# Interface changes in an antibody Fv against an Immunity 53 family protein

A methionine at the very tip of the chain marked an otherwise strongly acidic site on the target, an Immunity 53 family protein from Xanthocytophaga.

Target sequence: MNVLKWLEDWYANECNGDWEHGFGIKIETLDNPVWNVTIDLEETALEDVVIPYQYFEKQEGDFYGFKIENKQYNAFGDPSKLEFLLLNFQKIVEDTIRGPEM

Starting Fv: VH: EVKLVESGGGLVQPGGSLKLSCAASGISISSITLSWVRQTPEKRLEWVAYIYYTSDDTYYPDTVKGRFTISRDNAKNSLYLQMSSLRSEDTAMYYCARVKFVRRGRLLLIVWGAGTTVTVSS VL: DIQMTQSPSSLSASLGGKVTITCKASQDISKYLAWYQHKPGKGPRLLIQYTSKLSPDIPSRFTGSGSGRDYSFSISNLEPEDIAIYYCLQYNSRYTFGGGTQLEIK

The predicted pose of the binder on its target:
């Protein structure tokens, strides 16, 4: 599945007439250059999730890092990593909602 | 504003079949987890089915498993409940409801339609 | 399956008064308990989630508390609009509704 369509669906699913007025998704570039992804997790399935900062570098110029703390997903990566940072978020969400049979 | 409108209720004989519809507006149904819940004549509420937006996985309680099927048609922005082998105890007001994933992946019913009545009687 | 016992099944109270409804779970539900208001001709309305968290636009005169297996819901300063059936819902594991409480204002 296209991760952009998945992200649209996730955002729409979080919107309830209230959440979207205070929380959201930010995708931006920073100098030095990196993608920077910030996703608010208040009142979402991930509200209680804490993931300490993790950094990965395969080789020079091929890197990413992320964390979840303070009810926020924060991720960054080299210019080729936008799709990966979103796929990383998707995996965390899907692992969380795929819990025990309800 | 998200709005859910159920239809397709009516009178049916035991052993019969009926298909309920829920038309959604104000949101794409492909983006939300949906459920059917019923209220019996004794005013008890019972969960009947739900369908995940992420994987189309479906879940049912034992009371209806094998007889009821939840499905959706994204092109028509509609949710369905196909009921078969109907029994008198299936008589109820049937509600379509929006479900949200909340803390630790639990599912919470956050928006309900006004319901459609199913009566199973000979 | 988790069973929910809601008490009382009906109650009557005066305008401006306070009522309390209880729900007891057959096992620990870790505060995954919600309260709904249901009026004829409408769908149920979510009032409280996670034991005590009010939905947006719900007045603070609605309160919830509890832990483990034992939960309660109160309405203070009762108004005529509060006439309804109230239900608890455990959502820790699947769904189980309480049997409902019909509130009347005398």
């Amino acid at each position: 599945m296209n991760v952009l369509k998945w992200l649209e669906d996730w955002y729409a699913n979080e919107c309830n007439g209230d959440w979207e007025h205070g929380f959201g998704i930010k995708i931006e570039t920073l100098d030095n250059p990196v993608w920077n992804v910030t996703i608010d997790l208040e009142e979402t399935a991930l509200e209680d999730v804490v993931i300490p900062y993790q950094y990965f570098e395969k080789q020079e110029g091929d890197f990413y890092g992320f964390k979840i703390e303070n009810k926020q997903y924060n991720a960054f990566g080299d210019p080729s990593k936008l799709e990966f940072l979103l796929l990383n978020f998707q995996k965390i969400v899907e692992d969380t909602i795929r819990g025990p049979e309800m | 504003e998200v709005k859910l409108v159920e239809s397709g209720g009516g009178l049916v004989q035991p052993g019969g079949s009926l298909k309920l519809s829920c038309a959604a507006s104000g949101i794409s149904i492909s983006s939300i987890t949906l459920s059917w819940v019923r209220q019996t004549p004794e005013k008890r509420l019972e969960w009947v089915a739900y369908i995940y937006y992420t994987s189309d996985d479906t879940y049912y309680p034992d009371t209806v498993k094998g007889r009821f099927t939840i499905s959706r048609d994204n092109a028509k922005n509609s949710l369905y409940l196909q009921m078969s082998s109907l029994r008198s105890e299936d008589t109820a007001m049937y509600y379509c409801a929006r479900v949200k994933f909340v803390r630790r992946g639990r599912l919470l019913l956050i928006v309900w339609g006004a319901g459609t009545t199913v009566t199973v009687s000979s | 399956d988790i069973q929910m016992t809601q008490s009382p099944s009906s109650l009557s109270a005066s305008l401006g008064g306070k009522v309390t409804i209880t729900c007891k779970a057959s096992q620990d539900i870790s505060k995954y308990l919600a309260w709904y208001q249901h009026k004829p001709g409408k769908g149920p309305r979510l009032l409280i989630q996670y034991t005590s968290k009010l939905s947006p636009d719900i007045p603070s005169r609605f309160t919830g508390s509890g832990s483990g297996r034992d939960y309660s819901f109160s309405i203070s300063n009762l108004e005529p609009e509060d006439i309804a059936i109230y239900y608890c819902l455990q959502y820790n594991s699947r769904y189980t509704f309480g049997g409902g409480t019909q509130l009347e204002i005398k």

All structures and binding effects described here were computed, not measured. Numbering ran sequentially along each chain; binder residues carry a VH or VL prefix. Each trial altered the best design so far, called the parent, and its changes were discarded unless stated otherwise.

## VH V102K and VH L107I

In CDR-H3, VH V102 had grazed target E43, T44 and A45, while VH L107 rested against target M102. With VH V102K and VH L107I in place, the binder was predicted to underperform the parent by far. No reliable complex emerged, leaving no contacts to explain the loss.

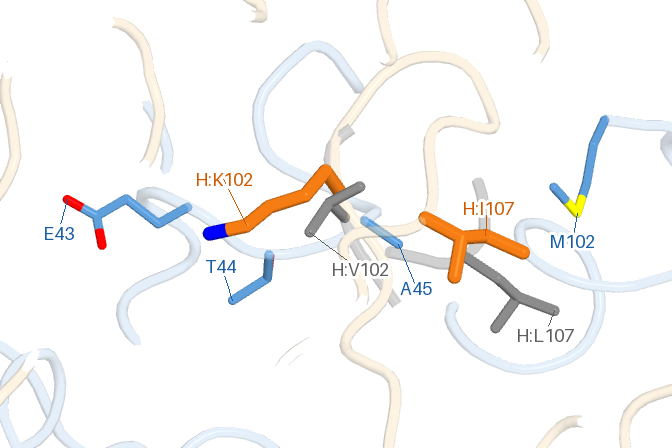
VH V102K and VH L107I near target E43, T44, A45 and M102, with old side chains gray, new ones orange and target residues blue. These views use one predicted model apiece and draw its polar contacts as dashes; the discussion ignores those that don't recur across predictions.

## VH S31I and VH R103K

VH S31, in CDR-H1, had hydrogen-bonded to target D9, and VH R103, in CDR-H3, had formed salt bridges with target E47 and D48. In this binder, VH S31I and VH R103K reduced predicted binding. Lysine kept both bridges and isoleucine touched target D9 and A12, but VH Y53 lost its hold on target D9 and N13, a possible cause.

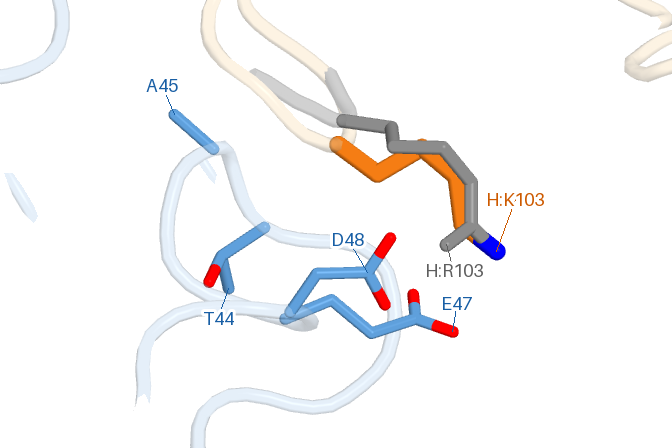
VH R103K beside target T44, A45, E47 and D48.

## VH S31V and VH R104N

VH S31V removed the hydroxyl near target D9, while VH R104N replaced an arginine that paired with target D48 and bonded to the target A45 backbone. Set against the parent, the variant was a stronger binder in the model, and both changes were kept. Valine lay against target D9 and A12, its backbone bonding to target N13; asparagine retained only the backbone bond. A closer fit to the helix may have outweighed the lost salt bridge.

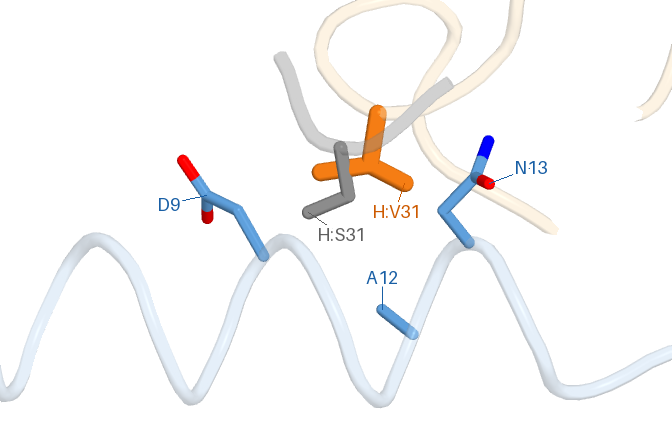
VH S31V beside target D9, A12 and N13.

## VH Y52T, VH Y59W and VL Y95F

Three tyrosines were replaced. In CDR-H2, VH Y52 had brushed target P100 and VH Y59 had leaned on target E101; VL Y95, in CDR-L3, had no lasting contact. The variant was predicted to bind the target better and became the parent. The new residues made little contact themselves, but VH T54 now reached target I97 and VH R106 reached target P100, suggesting that the loops had resettled.

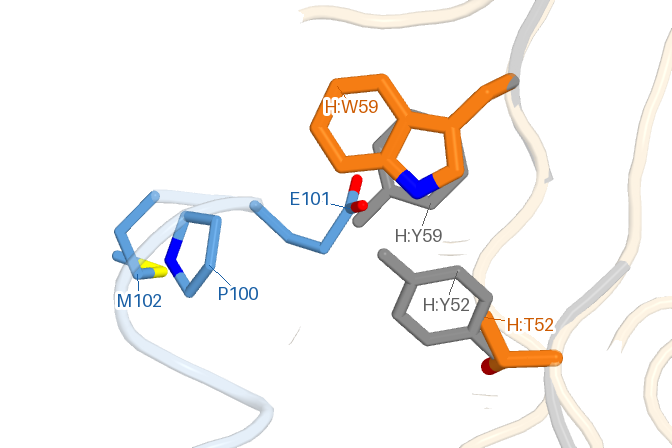
VH Y59W and VH Y52T near target P100, E101 and M102.

## VH V31I and VH G105A

VH V31 had fitted against target D9, A12 and N13, and VH G105 had skimmed target A45 and the C-terminal stretch. With VH V31I and VH G105A in place, the modelled binder fell far short of the parent. Alanine met target T96, but isoleucine kept only target D9, and VH Y53 and VH R106 lost their packing. The added bulk probably disturbed a close fit.

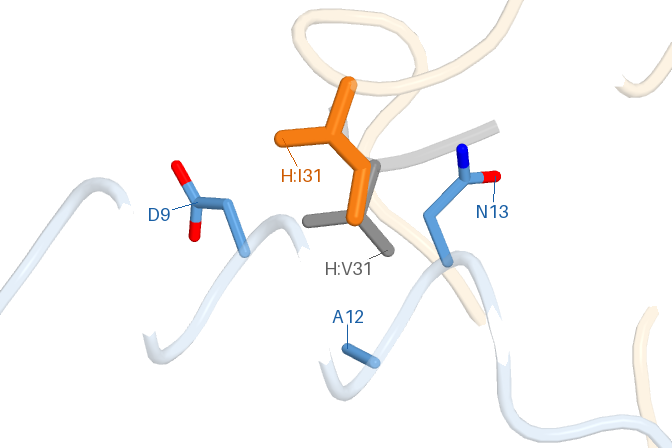
VH V31I beside target D9, A12 and N13.

## VH R98L and VH N104T

VH R98 had hydrogen-bonded to the target backbone at N13 and C15, and VH N104 at A45. Together, VH R98L and VH N104T sharply reduced computed binding. The binder could not be placed with confidence. Leucine's side chain cannot donate hydrogen bonds, a plausible cause, although the branched threonine may also have strained the loop.

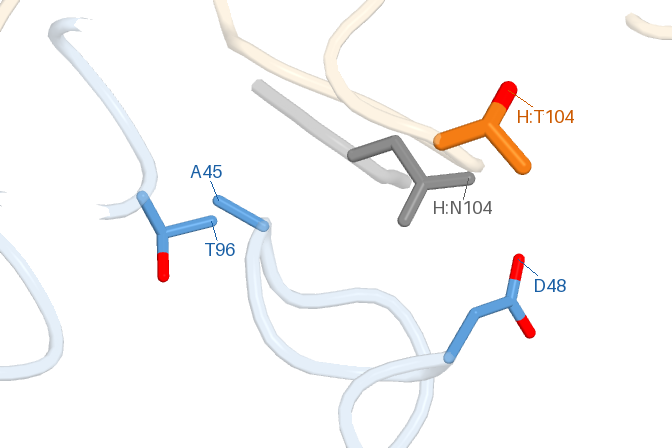
VH N104T near target A45, D48 and T96.

## VH V31R, VH I32T and VH R106E

These changes replaced VH V31 on the target helix, VH I32 at the fringe of target N13, and VH R106 against target P100. Compared with the parent, the variant was predicted to be a far weaker binder. No dependable structure resulted, though a new glutamate might well have been repelled by so acidic a site.

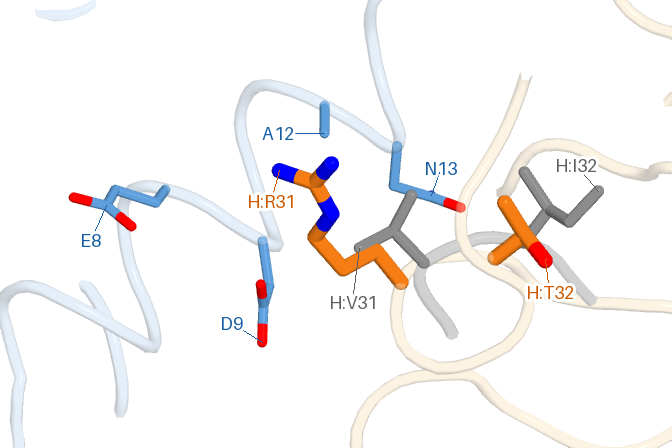
VH V31R and VH I32T near target E8, D9, A12 and N13.

## VH Y50W and VH N104D

VH Y50 had hydrogen-bonded to target E101, and VH N104 to the target A45 backbone. The variant carrying VH Y50W and VH N104D was expected to bind worse. Tryptophan traded the hydrogen bond for contact with target P100, while aspartate kept its backbone bond but sat near target D48. Repulsion there, and between VH R106 and target R98, probably contributed.

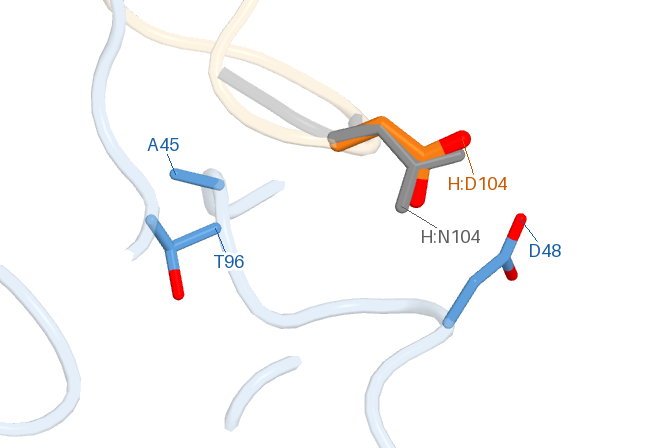
VH N104D near target A45, D48 and T96.

## VH I27L and VH Y53F

VH I27 had lightly touched target A12, and VH Y53 had rested on target N13. With VH I27L and VH Y53F in place, the binder underperformed the parent in the prediction. Both contacts survived, while VH T54 parted from target I97 and VH E1 met target N16. These small shifts offered no clear explanation.

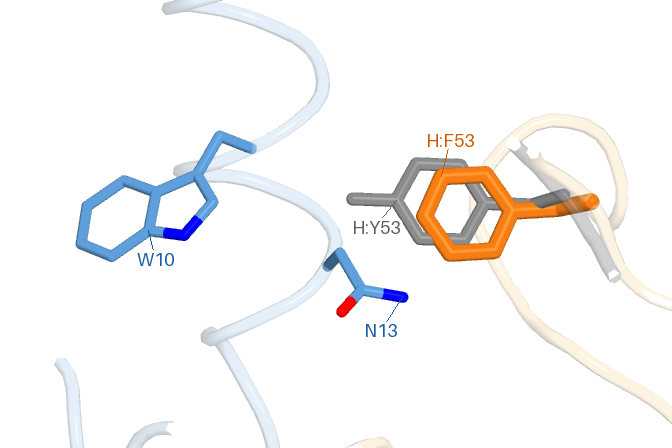
VH Y53F beside target W10 and N13.

## VH V31R and VH Y50R

Arginines replaced VH V31, against target D9 and A12, and VH Y50, bonded to target E101. In this binder, the pair greatly reduced predicted binding. VH R31 formed salt bridges with target E8 and D9 but approached target K5, and VH R50 merely grazed target P100. The bridges apparently could not offset that repulsion and the contacts lost at target I97, P100 and E101.

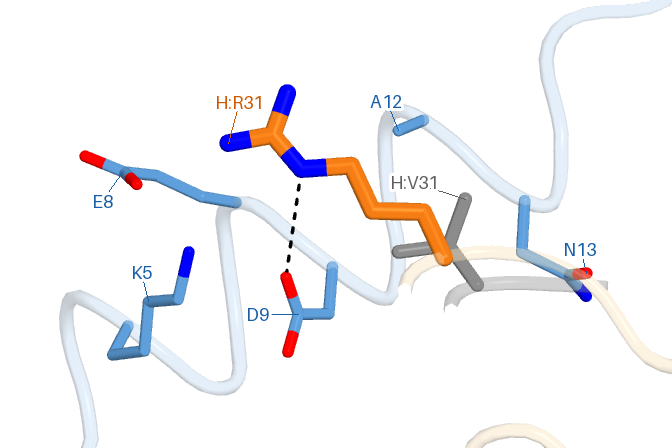
VH V31R among target K5, E8, D9, A12 and N13.

## VH V102L and VH L107I

VH V102 had just reached target T44 and A45, and VH L107 target E101. Set against the parent, the variant with VH V102L and VH L107I was a much weaker binder by computation. Its placement was uncertain, as when these two positions had changed together before. At least one may have shaped CDR-H3 despite making little contact.

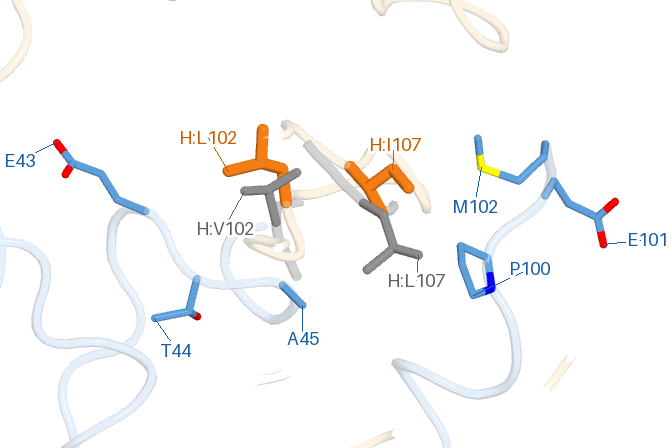
VH V102L and VH L107I near target E43 to A45 and P100 to M102.

## VH Y53F and VH N104S

VH Y53F took the hydroxyl from the ring lying on target N13, and VH N104S shortened the residue bonded to target A45. The variant was predicted to bind far worse. Both contacts persisted, and only that between VH T54 and target I97 disappeared, too little to explain so large a drop.

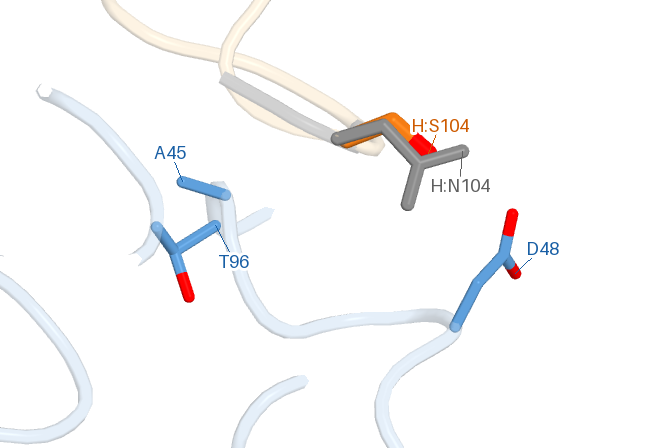
VH N104S near target A45, D48 and T96.

## VH G105I and VL P56A

VH G105 had passed close to target A45, T96, I97, P100 and E101, while VL P56, in CDR-L2, lay against target D18. With VH G105I and VL P56A in place, the modelled binder trailed the parent by far. No convincing complex formed. Taken with the earlier alanine, this suggested little room for a side chain at VH 105, though neither change was tested alone.

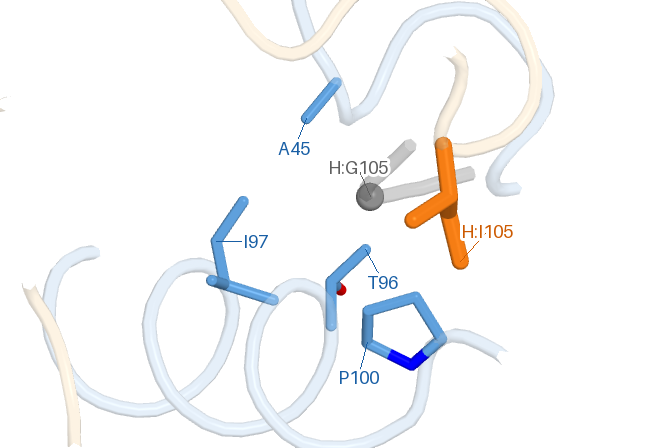
VH G105I near target A45, T96, I97 and P100.

## VH V31K, VH V102T and VH R103K

VH V31 had sat on the target helix, VH V102 beside target T44 and A45, and VH R103 across target E47 and D48. Together, the three changes severely reduced expected binding. VH K31 paired with target D9 but neared target K5, VH T102 kept its light contacts, and VH K103 bridged only target D48. Poorly placed charge may have contributed.

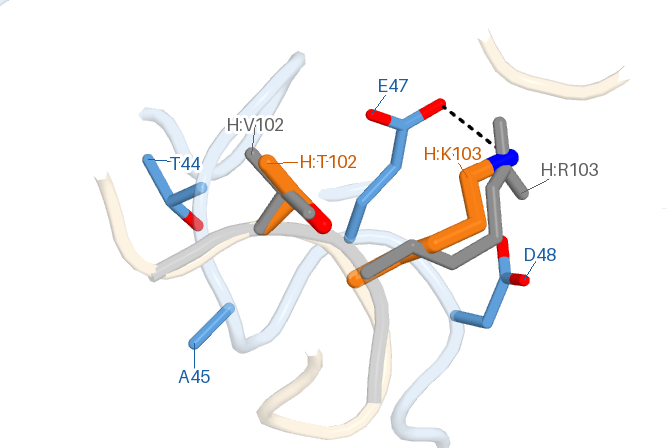
VH R103K and VH V102T beside target T44, A45, E47 and D48.

## VH T52N and VH N104G

VH T52N altered a residue without lasting target contact, and VH N104G one whose backbone bonded to target A45. Set against the parent, the variant was a stronger predicted binder and was carried forward. VH N52 still made no steady contact, glycine gave up the bond, and VH R103 lost its bridge to target E47. However, VH W47, VH Y50 and VH W59 all closed around target P100. Glycine's flexibility may have permitted this rearrangement.

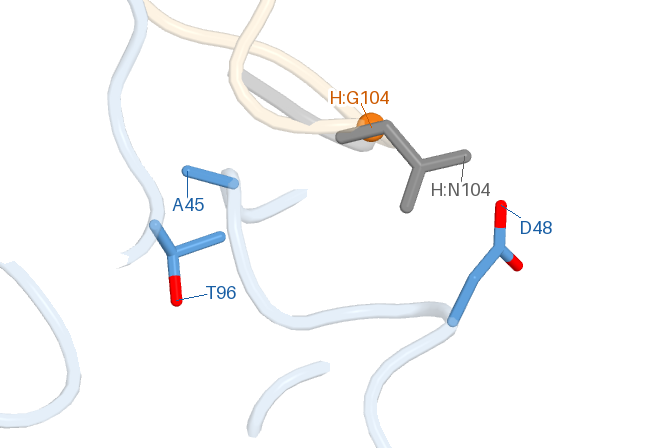
VH N104G near target A45, D48 and T96.

## VH L107I and VL S93V

VH L107 had pressed against target G99 and P100, and VL S93 had hydrogen-bonded to the target M102 backbone. The variant with VH L107I and VL S93V was predicted to bind about as well, so the parent stayed. Isoleucine only brushed target R98 and P100, and valine lost the bond, implying that neither original contact was essential. This tolerance pointed to VH 102 in the earlier losses involving VH L107I, although the parents differed.

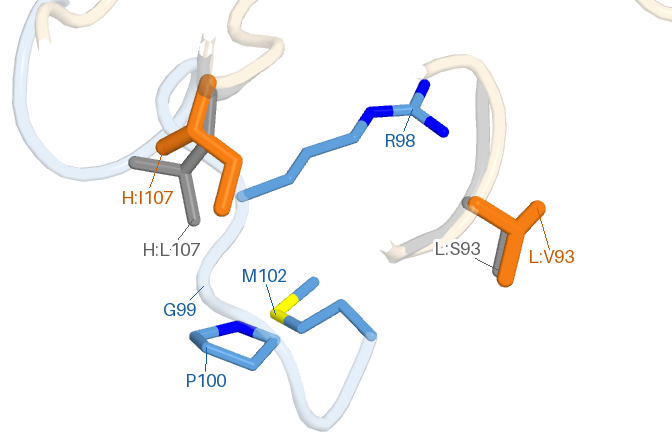
VH L107I and VL S93V near target R98, G99, P100 and M102.

## The final design and the target's preferences

The best design carried VH S31V, VH Y52N, VH Y59W, VH R104G and VL Y95F, and was predicted to bind far better than the starting Fv.

Final Fv: VH: EVKLVESGGGLVQPGGSLKLSCAASGISISVITLSWVRQTPEKRLEWVAYINYTSDDTWYPDTVKGRFTISRDNAKNSLYLQMSSLRSEDTAMYYCARVKFVRGGRLLLIVWGAGTTVTVSS VL: DIQMTQSPSSLSASLGGKVTITCKASQDISKYLAWYQHKPGKGPRLLIQYTSKLSPDIPSRFTGSGSGRDYSFSISNLEPEDIAIYYCLQYNSRFTFGGGTQLEIK

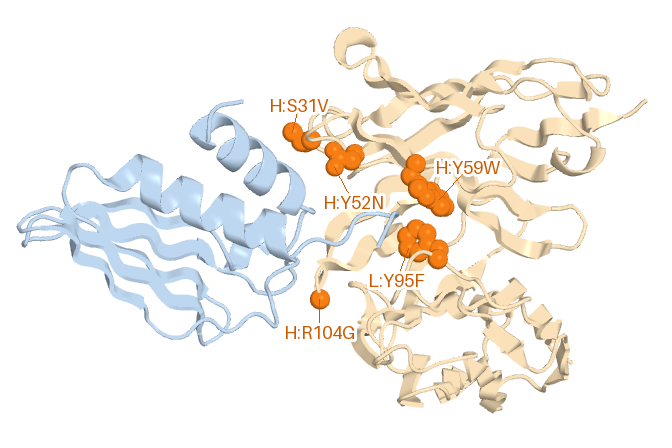
The final complex, with the target pale blue, the binder pale orange and side chains differing from the start as orange spheres.

Because changes always came in groups, preferences at single positions remained inferences. Along the target helix from D9 to E14, the predictions favored a compact valine at VH 31, tyrosine at VH 53 and a hydrogen-bonding arginine at VH 98. They favored positive charge where it had a partner: VH K100 with target E14, VH R103 with target D48, and VL K53 with target E43. At the target's tail they favored aromatic rings, with VH W47, VH Y50 and VH W59 around target P100 and VH F101 against target I97 and R98.

Within CDR-H3, the predictions favored valine at VH 102 and glycines at VH 104 and VH 105. They disfavored designs with larger or basic residues at VH 31, acidic residues at VH 104 or VH 106, or added bulk at VH 102 or VH 105. Despite the site's acidity, close fit appeared to count for more than extra salt bridges.